# Reshaping a nanobody's interface with a NIPSNAP domain protein

The starting design is a 114-residue nanobody (VHH) modelled against a NIPSNAP domain-containing protein from unclassified Candidatus Bathyarchaeota. All structures and outcomes here come from computation, and none from measurement.

Target sequence: MVKYITFCEMTPEFLKLQLEERQQYVKSWGRIASDYGIKIVFWGMPIGVREHVVCVFEANGNEEKFFKFQREWLALGTKEAGRYIRNTRSIPVY

Starting nanobody: QVQLVESGGGLVQAEGSLRLSCLVSGDTSNYIAMGWYRQAPGKQREFVARINIGGGTYYADSVRGRFTISKDNSKKTLYLQMGSLQPEDTAVYYCRLFSKDGYWGQGTQVTVSS

Structure prediction before any mutation:
Amino acid sequence: MVKYITFCEMTPEFLKLQLEERQQYVKSWGRIASDYGIKIVFWGMPIGVREHVVCVFEANGNEEKFFKFQREWLALGTKEAGRYIRNTRSIPVY
Amino acid sequence: QVQLVESGGGLVQAEGSLRLSCLVSGDTSNYIAMGWYRQAPGKQREFVARINIGGGTYYADSVRGRFTISKDNSKKTLYLQMGSLQPEDTAVYYCRLFSKDGYWGQGTQVTVSS
């Protein structure tokens, strides 16, 4: 099954949140993803890279669902998709 | 705390229209989206429509072109305008708010007769 590793650059406003609050917002993105049939199978806060959150998404073998989720949520930035996501980049993995 | 109260459900004939409202109260300063979901008897709750904080709207394929989601920030109310209703649209409709926590309303019944 193809998975998508998505690195998320977050806004200063997100970075001022307490850790637990940051985790709650990432879980809420999972709720939005589920409307596209996309599941978060892992997420974390990486160290040593410019991005602040990493999510691993699974689309049950349907790449079109992930691309729709990407266009309608992940790629929209703070002005459109939510106040905390600045940018994302997604890497498919097998 | 956030509270969501749906209203506007009822019985309507096929091809009819109905407008659902969701009154939002409490602290909504940090929400990221709001949406409508529905659950028919014996089925899983399914996505209907979402409006992001920036105003973008997104729809399930089964309702695209027939339903319109909107919000009125001054009234703290989320709306779902439903047109061209069919018996398959019969369900309990739930309002949802996305923030750090997830919030659901109690639901409002929509019944479409043939």

Numbering runs sequentially along each chain rather than following an antibody scheme. The nanobody sits on a largely helical surface. Its CDR3 meets target E21, Y25, S28, R31 and I32, while CDR1 touches target Y25, W73, R83 and Y84. CDR2 reaches target I32, Y36, E72, W73 and G82. The framework takes part too: binder Y37 and F47 lie against target D35, and binder D61 forms a salt bridge with target K68.

Each trial makes one or more swaps in the incumbent, the best design so far, and is compared with it. Swaps always refer to the binder.

## CDR2 and the neighboring CDR1

Trial 1 is I53→V, at a CDR2 isoleucine that rests on target G82. Binding-wise, the variant is predicted to be improved. Valine keeps that contact and adds target R83, perhaps because a shorter branched side chain lets the loop settle closer. This variant becomes the incumbent.

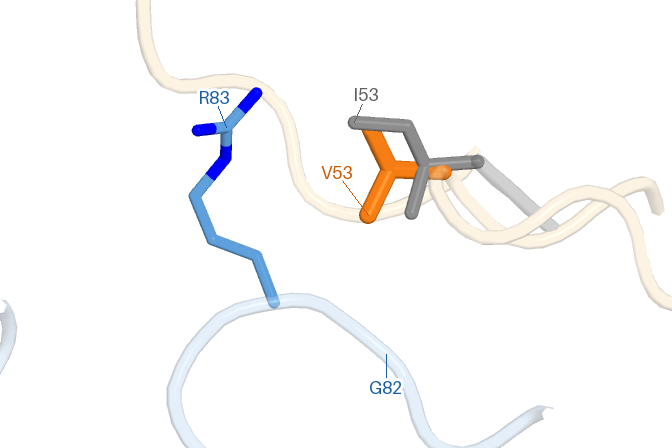
Binder I53→V beside target G82 and R83, with the old side chain gray, the new one orange and target residues blue, as in all the close-ups. These views use one predicted model apiece and draw its polar contacts as dashes; only those that persist from model to model count as bonds in the text.

Trial 2, Y58→F, removes the hydroxyl from a CDR2 ring that leans on target E72. For binding, the swap is predicted to be about neutral. Phenylalanine still meets E72 and also touches target L76, suggesting that the hydroxyl contributes little. The incumbent stays.

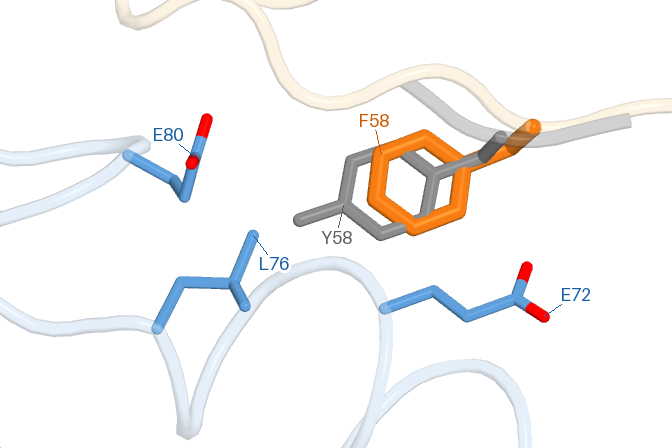
Y58→F with target E72, L76 and E80.

Trial 3 is N30→G/Y58→F. In CDR1, N30 makes a backbone hydrogen bond to target Y25, while Y58 lies on target E72. As a result of the pair, predicted affinity increases. Both contacts persist, although binder S29 loses its backbone bond to target R83. Since Y58→F alone was neutral, the gain probably comes with glycine, whose flexibility may ease the loop's fit. Both swaps are carried forward.

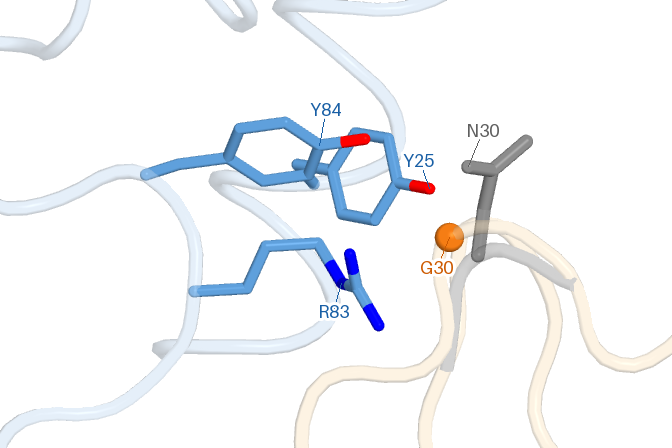
N30→G with target Y25, R83 and Y84.

## Across the helical face

Trial 4, K100→H, replaces a CDR3 lysine that lies along target E21, Q24 and Y25 and forms a salt bridge with E21. The predicted effect on binding is strongly unfavorable, and no reliable pose emerges. Histidine is shorter and mostly uncharged, so it probably cannot sustain the salt bridge. K100 stays.

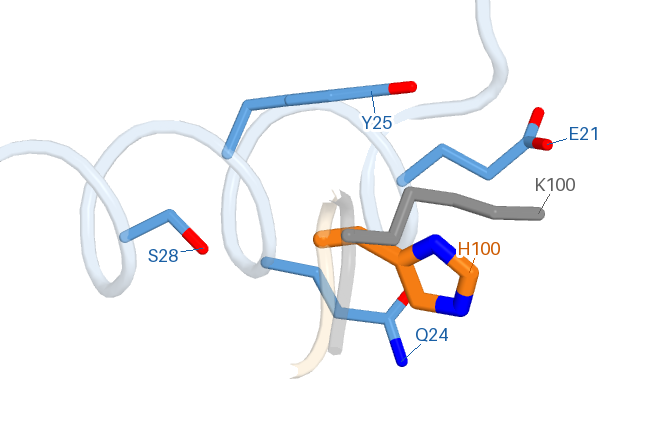
K100→H, overlaid on the earlier design's pose, with target E21, Q24, Y25 and S28.

Trial 5 is R50→Y/F58→R, both in CDR2. R50 hydrogen-bonds to target Y36 and the backbone of target E72, and F58 rests on E72. Bearing these substitutions, the binder is expected to bind far less strongly, and its placement becomes uncertain. Losing either the arginine's bonds or the ring's packing could be responsible. Neither swap is kept.

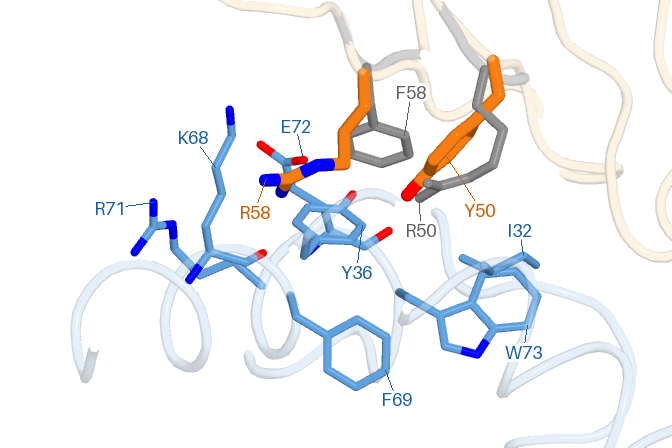
R50→Y/F58→R, overlaid on the earlier design's pose, with target I32, Y36, K68, F69, R71, E72 and W73.

Trial 6 is Y31→I/F58→E. Y31, in CDR1, makes a backbone hydrogen bond to target R83, and F58 covers target E72. The pair leaves the nanobody a much weaker binder in the prediction, without a dependable pose. A glutamate next to E72 may be repelled, but isoleucine could also disturb CDR1. The incumbent stands.

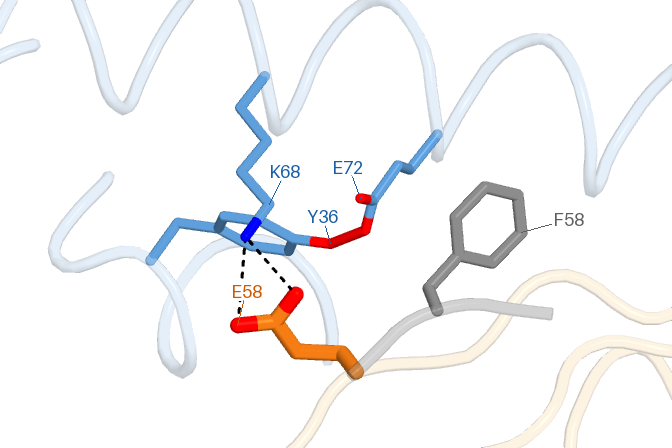
F58→E with target Y36, K68 and E72.

Trial 7, R50→K, keeps the positive charge of the residue that bonds to target Y36 and the E72 backbone. Binding-wise, the variant is predicted to be severely impaired, and the model cannot place it with confidence. Charge alone is evidently insufficient. Arginine reaches farther than lysine, and its flat guanidinium group can donate hydrogen bonds to separate partners, which this site seems to require. R50 stays.

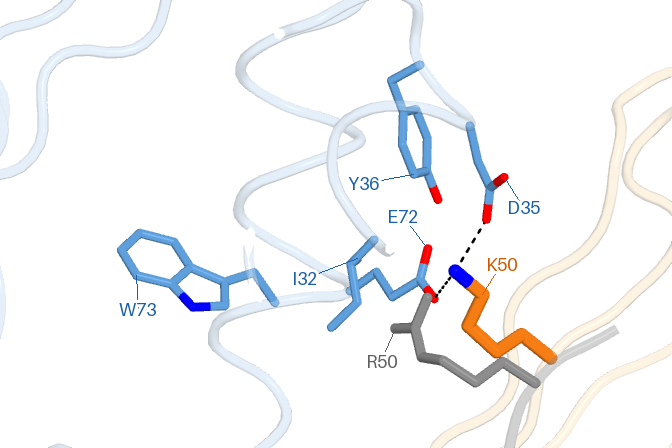
R50→K with target I32, D35, Y36, E72 and W73.

Trial 8 is I32→M/Y59→K. Binder I32, in CDR1, nestles among target Y25, W73 and Y84, while Y59, in CDR2, only grazes target K68. For predicted binding, the pair is highly detrimental. Methionine retains only Y25, and K59 finds no lasting partner. Binder R50 gains a salt bridge to target D35 but loses its bond to the E72 backbone, and binder Y31 and V53 let go of target R83. Flexible methionine may fit the aromatic cluster poorly, though the lysine could share the blame. Both swaps are dropped.

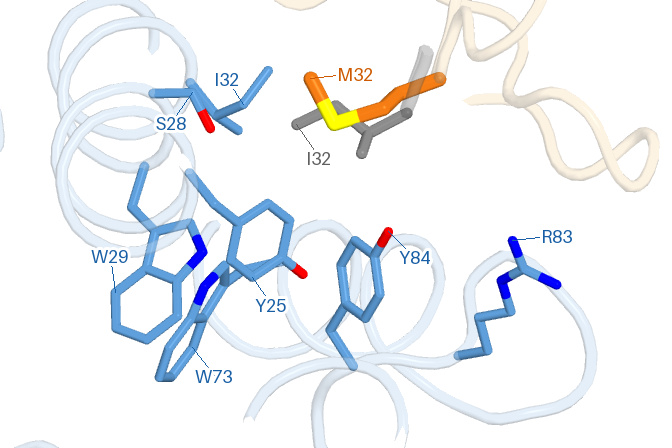
Binder I32→M with target Y25, S28, W29, I32, W73, R83 and Y84.

Trial 9, K100→W, puts a large ring where lysine runs along target Q24 and Y25 and pairs with target E21. As a result, computed affinity decreases sharply, and no trustworthy pose is found. Like histidine, tryptophan lacks a flexible chain with a firmly charged tip, and extra surface apparently does not compensate. The incumbent is unchanged.

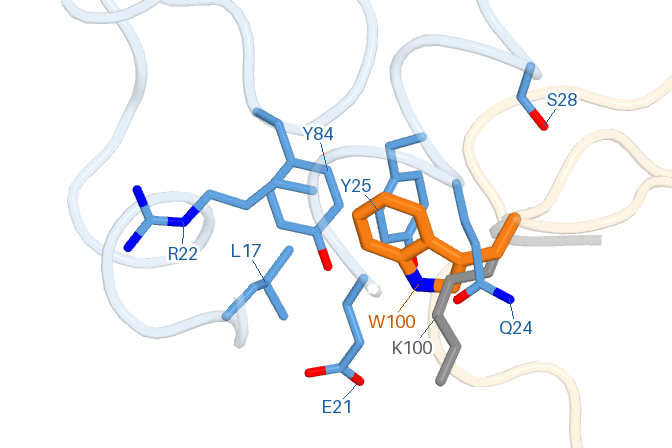
K100→W, overlaid on the earlier design's pose, with target L17, E21, R22, Q24, Y25, S28 and Y84.

## Around the CDR loops

Trial 10, D101→S, changes a CDR3 aspartate that only brushes target Q24, S28 and R31. The predicted effect on binding is essentially neutral. Serine remains in faint contact with S28 and R31, so the aspartate's charge seems to matter little in this pose. D101 is retained.

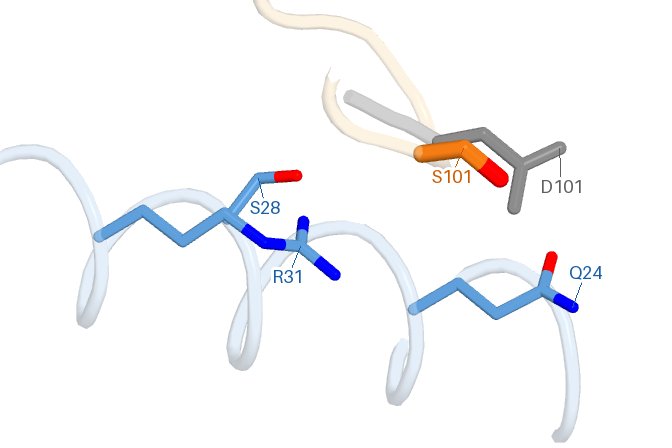
D101→S with target Q24, S28 and R31.

Trial 11 is R50→A/F58→L, replacing the arginine bonded to target Y36 and E72 and the ring lying on E72. Bearing both substitutions, the binder is predicted to bind much less strongly, with no well-defined pose. Alanine cannot make arginine's side-chain bonds, which may be explanation enough, so little can be concluded about leucine. The incumbent stays.

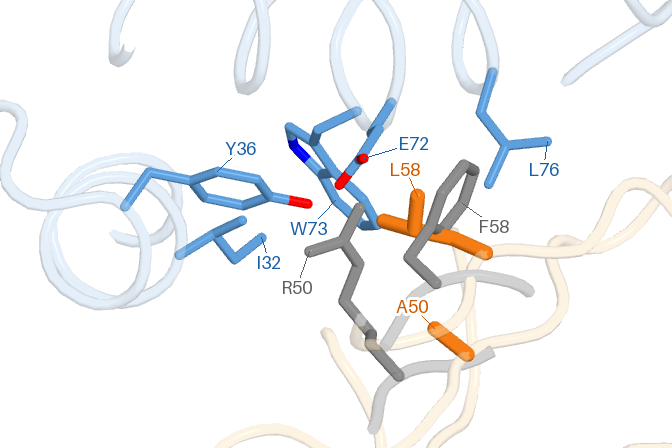
R50→A/F58→L with target I32, Y36, E72, W73 and L76.

Trial 12 is G30→T/V53→L. G30 bonds through its backbone to target Y25, and V53 sits against target G82 and R83. The pair leaves the nanobody a far weaker predicted binder. Threonine adds a hydrogen bond to Y25, and binder S29 regains its bond to R83, but leucine loses G82. In CDR3, binder S99 loses its backbone bond to target S28, and K100 slips off target Q24. Added bulk at either position may tilt the binder, so that a local gain costs contacts elsewhere. Neither swap is kept.

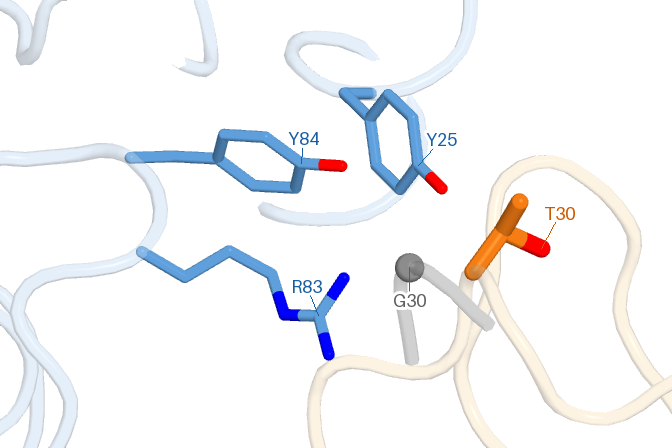
G30→T with target Y25, R83 and Y84.

Trial 13, G102→S, adds a small side chain to a CDR3 position that scarcely reaches target R31. Binding-wise, the variant is predicted to be improved. Serine now rests against R31, although binder R96 stops packing there and binder I32 loses target Y84. A neutral polar group may be a better neighbor for R31 than the like-charged R96. This variant is the new incumbent.

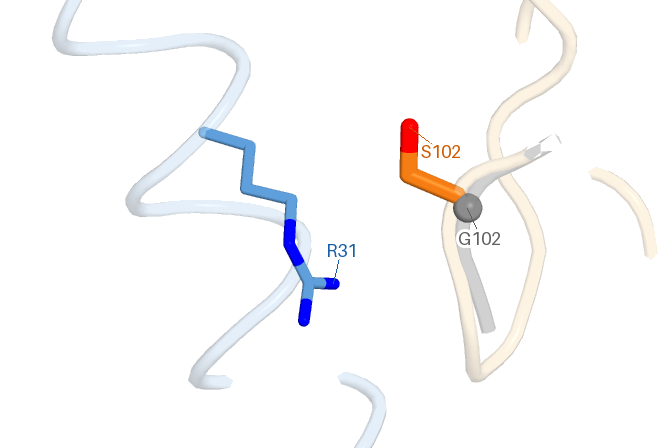
G102→S with target R31.

Trial 14 is Y31→M/G56→D. Binder Y31 makes a backbone hydrogen bond to target R83, while G56, in CDR2, has no stable target contact. For binding, the pair is predicted to be beneficial. The pose shifts, with M31 lightly touching target G77, T78 and K79, and D56 lightly touching target A75 and R83.

The firmer new contacts lie elsewhere. Binder G30 gains a backbone bond to target E80, and binder I32 trades target W73 for G77. Binder R50 gives up its hydrogen bonds to target Y36 and the E72 backbone, and now bridges target D35 and E72 by charge. The gain plausibly comes from this reseating, and neither swap can be credited alone. Both are carried forward.

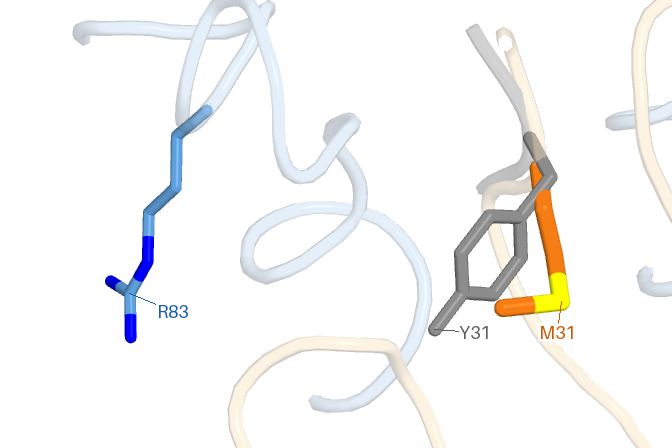
Y31→M with target R83.

## Position 50 and the acidic patch

Trial 15 is R50→K/S102→Q. R50 now lies on target I32 and forms salt bridges with target D35 and E72, while S102 rests on target R31. As a result of the pair, predicted affinity falls steeply, and the pose is no longer reliable. Lysine may fail to span the acids, or glutamine may crowd R31. The incumbent stays.

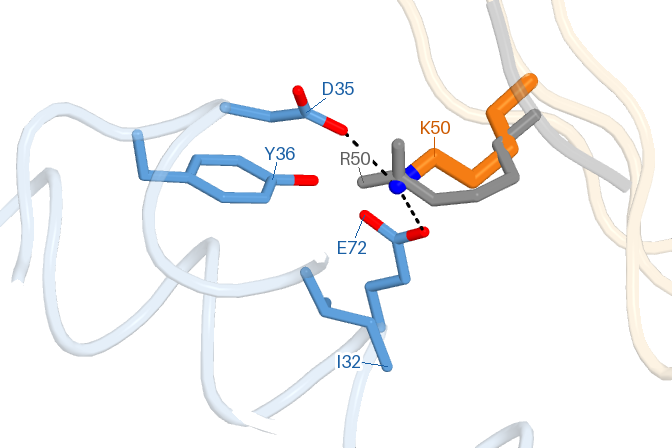
R50→K with target I32, D35, Y36 and E72.

Trial 16 makes R50→K alone, at the same bridge between target D35 and E72. The computed effect on binding is strongly unfavorable, and the binder has no convincing placement. Lysine is thus enough to account for the previous result, leaving glutamine's effect unknown. In either pose, the site seems to need arginine's reach and broad tip. The swap is dropped.

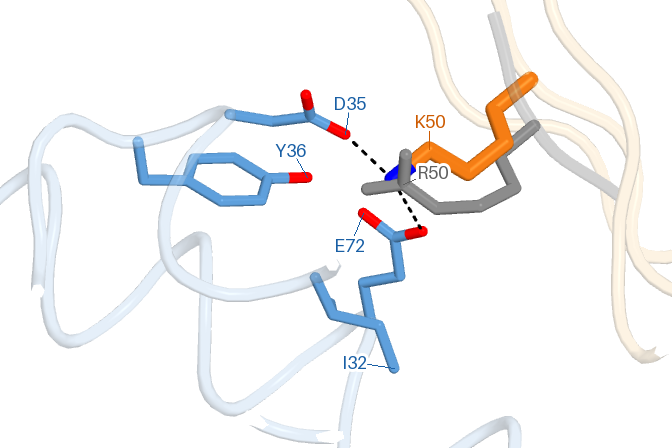
The single swap R50→K with target I32, D35, Y36 and E72.

Trial 17 is M31→H/R50→N. M31 skims target G77, T78 and K79, and R50 links target D35 and E72. Bearing these substitutions, the binder is expected to bind far less strongly, and its pose is unresolved. Short, neutral asparagine cannot form salt bridges, though histidine's part cannot be separated here. The incumbent stands.

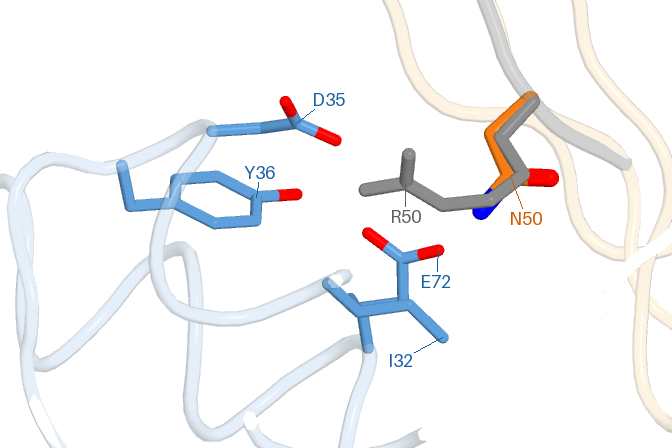
R50→N from the paired swap, overlaid on the earlier design's pose, with target I32, D35, Y36 and E72.

Trial 18 makes R50→N alone, replacing the arginine that lies over target I32 and pairs with target D35 and E72. It leaves the nanobody a much weaker binder in the model, again without a credible pose. Asparagine can hydrogen-bond, but probably lacks the length and charge needed here. R50 is retained.

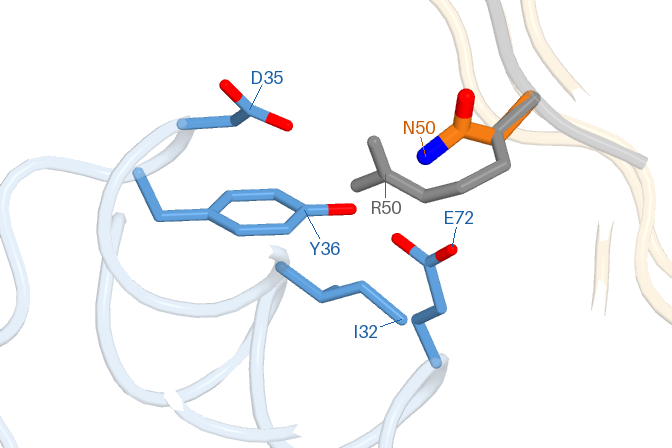
The single swap R50→N, overlaid on the earlier design's pose, with target I32, D35, Y36 and E72.

## What this target asks of a binder

The best design comes from trial 14 and carries N30→G/Y31→M/I53→V/G56→D/Y58→F/G102→S. It is predicted to bind far better than the start, with a confidently modelled interface.

Final nanobody: QVQLVESGGGLVQAEGSLRLSCLVSGDTSGMIAMGWYRQAPGKQREFVARINVGGDTFYADSVRGRFTISKDNSKKTLYLQMGSLQPEDTAVYYCRLFSKDSYWGQGTQVTVSS

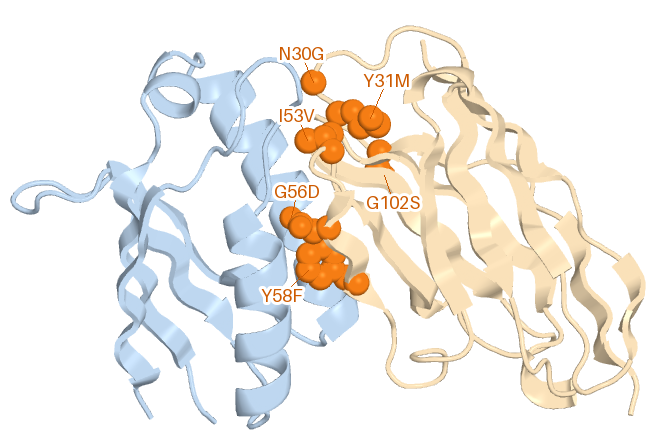
The whole final complex, with the target pale blue, the binder pale orange and the side chains that differ from the start as orange spheres.

The predictions most clearly favor two long, positive side chains on the binder: R50 between target D35 and E72, and K100 along target Q24 and Y25, reaching E21. Around them, the final model places binder I32 on target Y25 and G77, F58 on target R71 and E72, and F98 on target R31 and I32. Binder Y37 and F47 meet target D35, and D61 pairs with target K68, although these three and F98 were never varied.

Toward the edges, the predictions favor small binder residues: glycine at 30, valine at 53 beside target T78, and serine at 102 against target R31. M31 and D56 are supported only as a pair. Binder position 101 tolerated serine in the earlier pose, but its aspartate forms a salt bridge with target R31 in the final one.

The predictions argue against replacing R50, even with lysine, and against histidine or tryptophan at 100. More tentatively, because these swaps came only in combinations, they also disfavor a non-aromatic residue at 58, methionine at 32, and enlarging 30 and 53 together.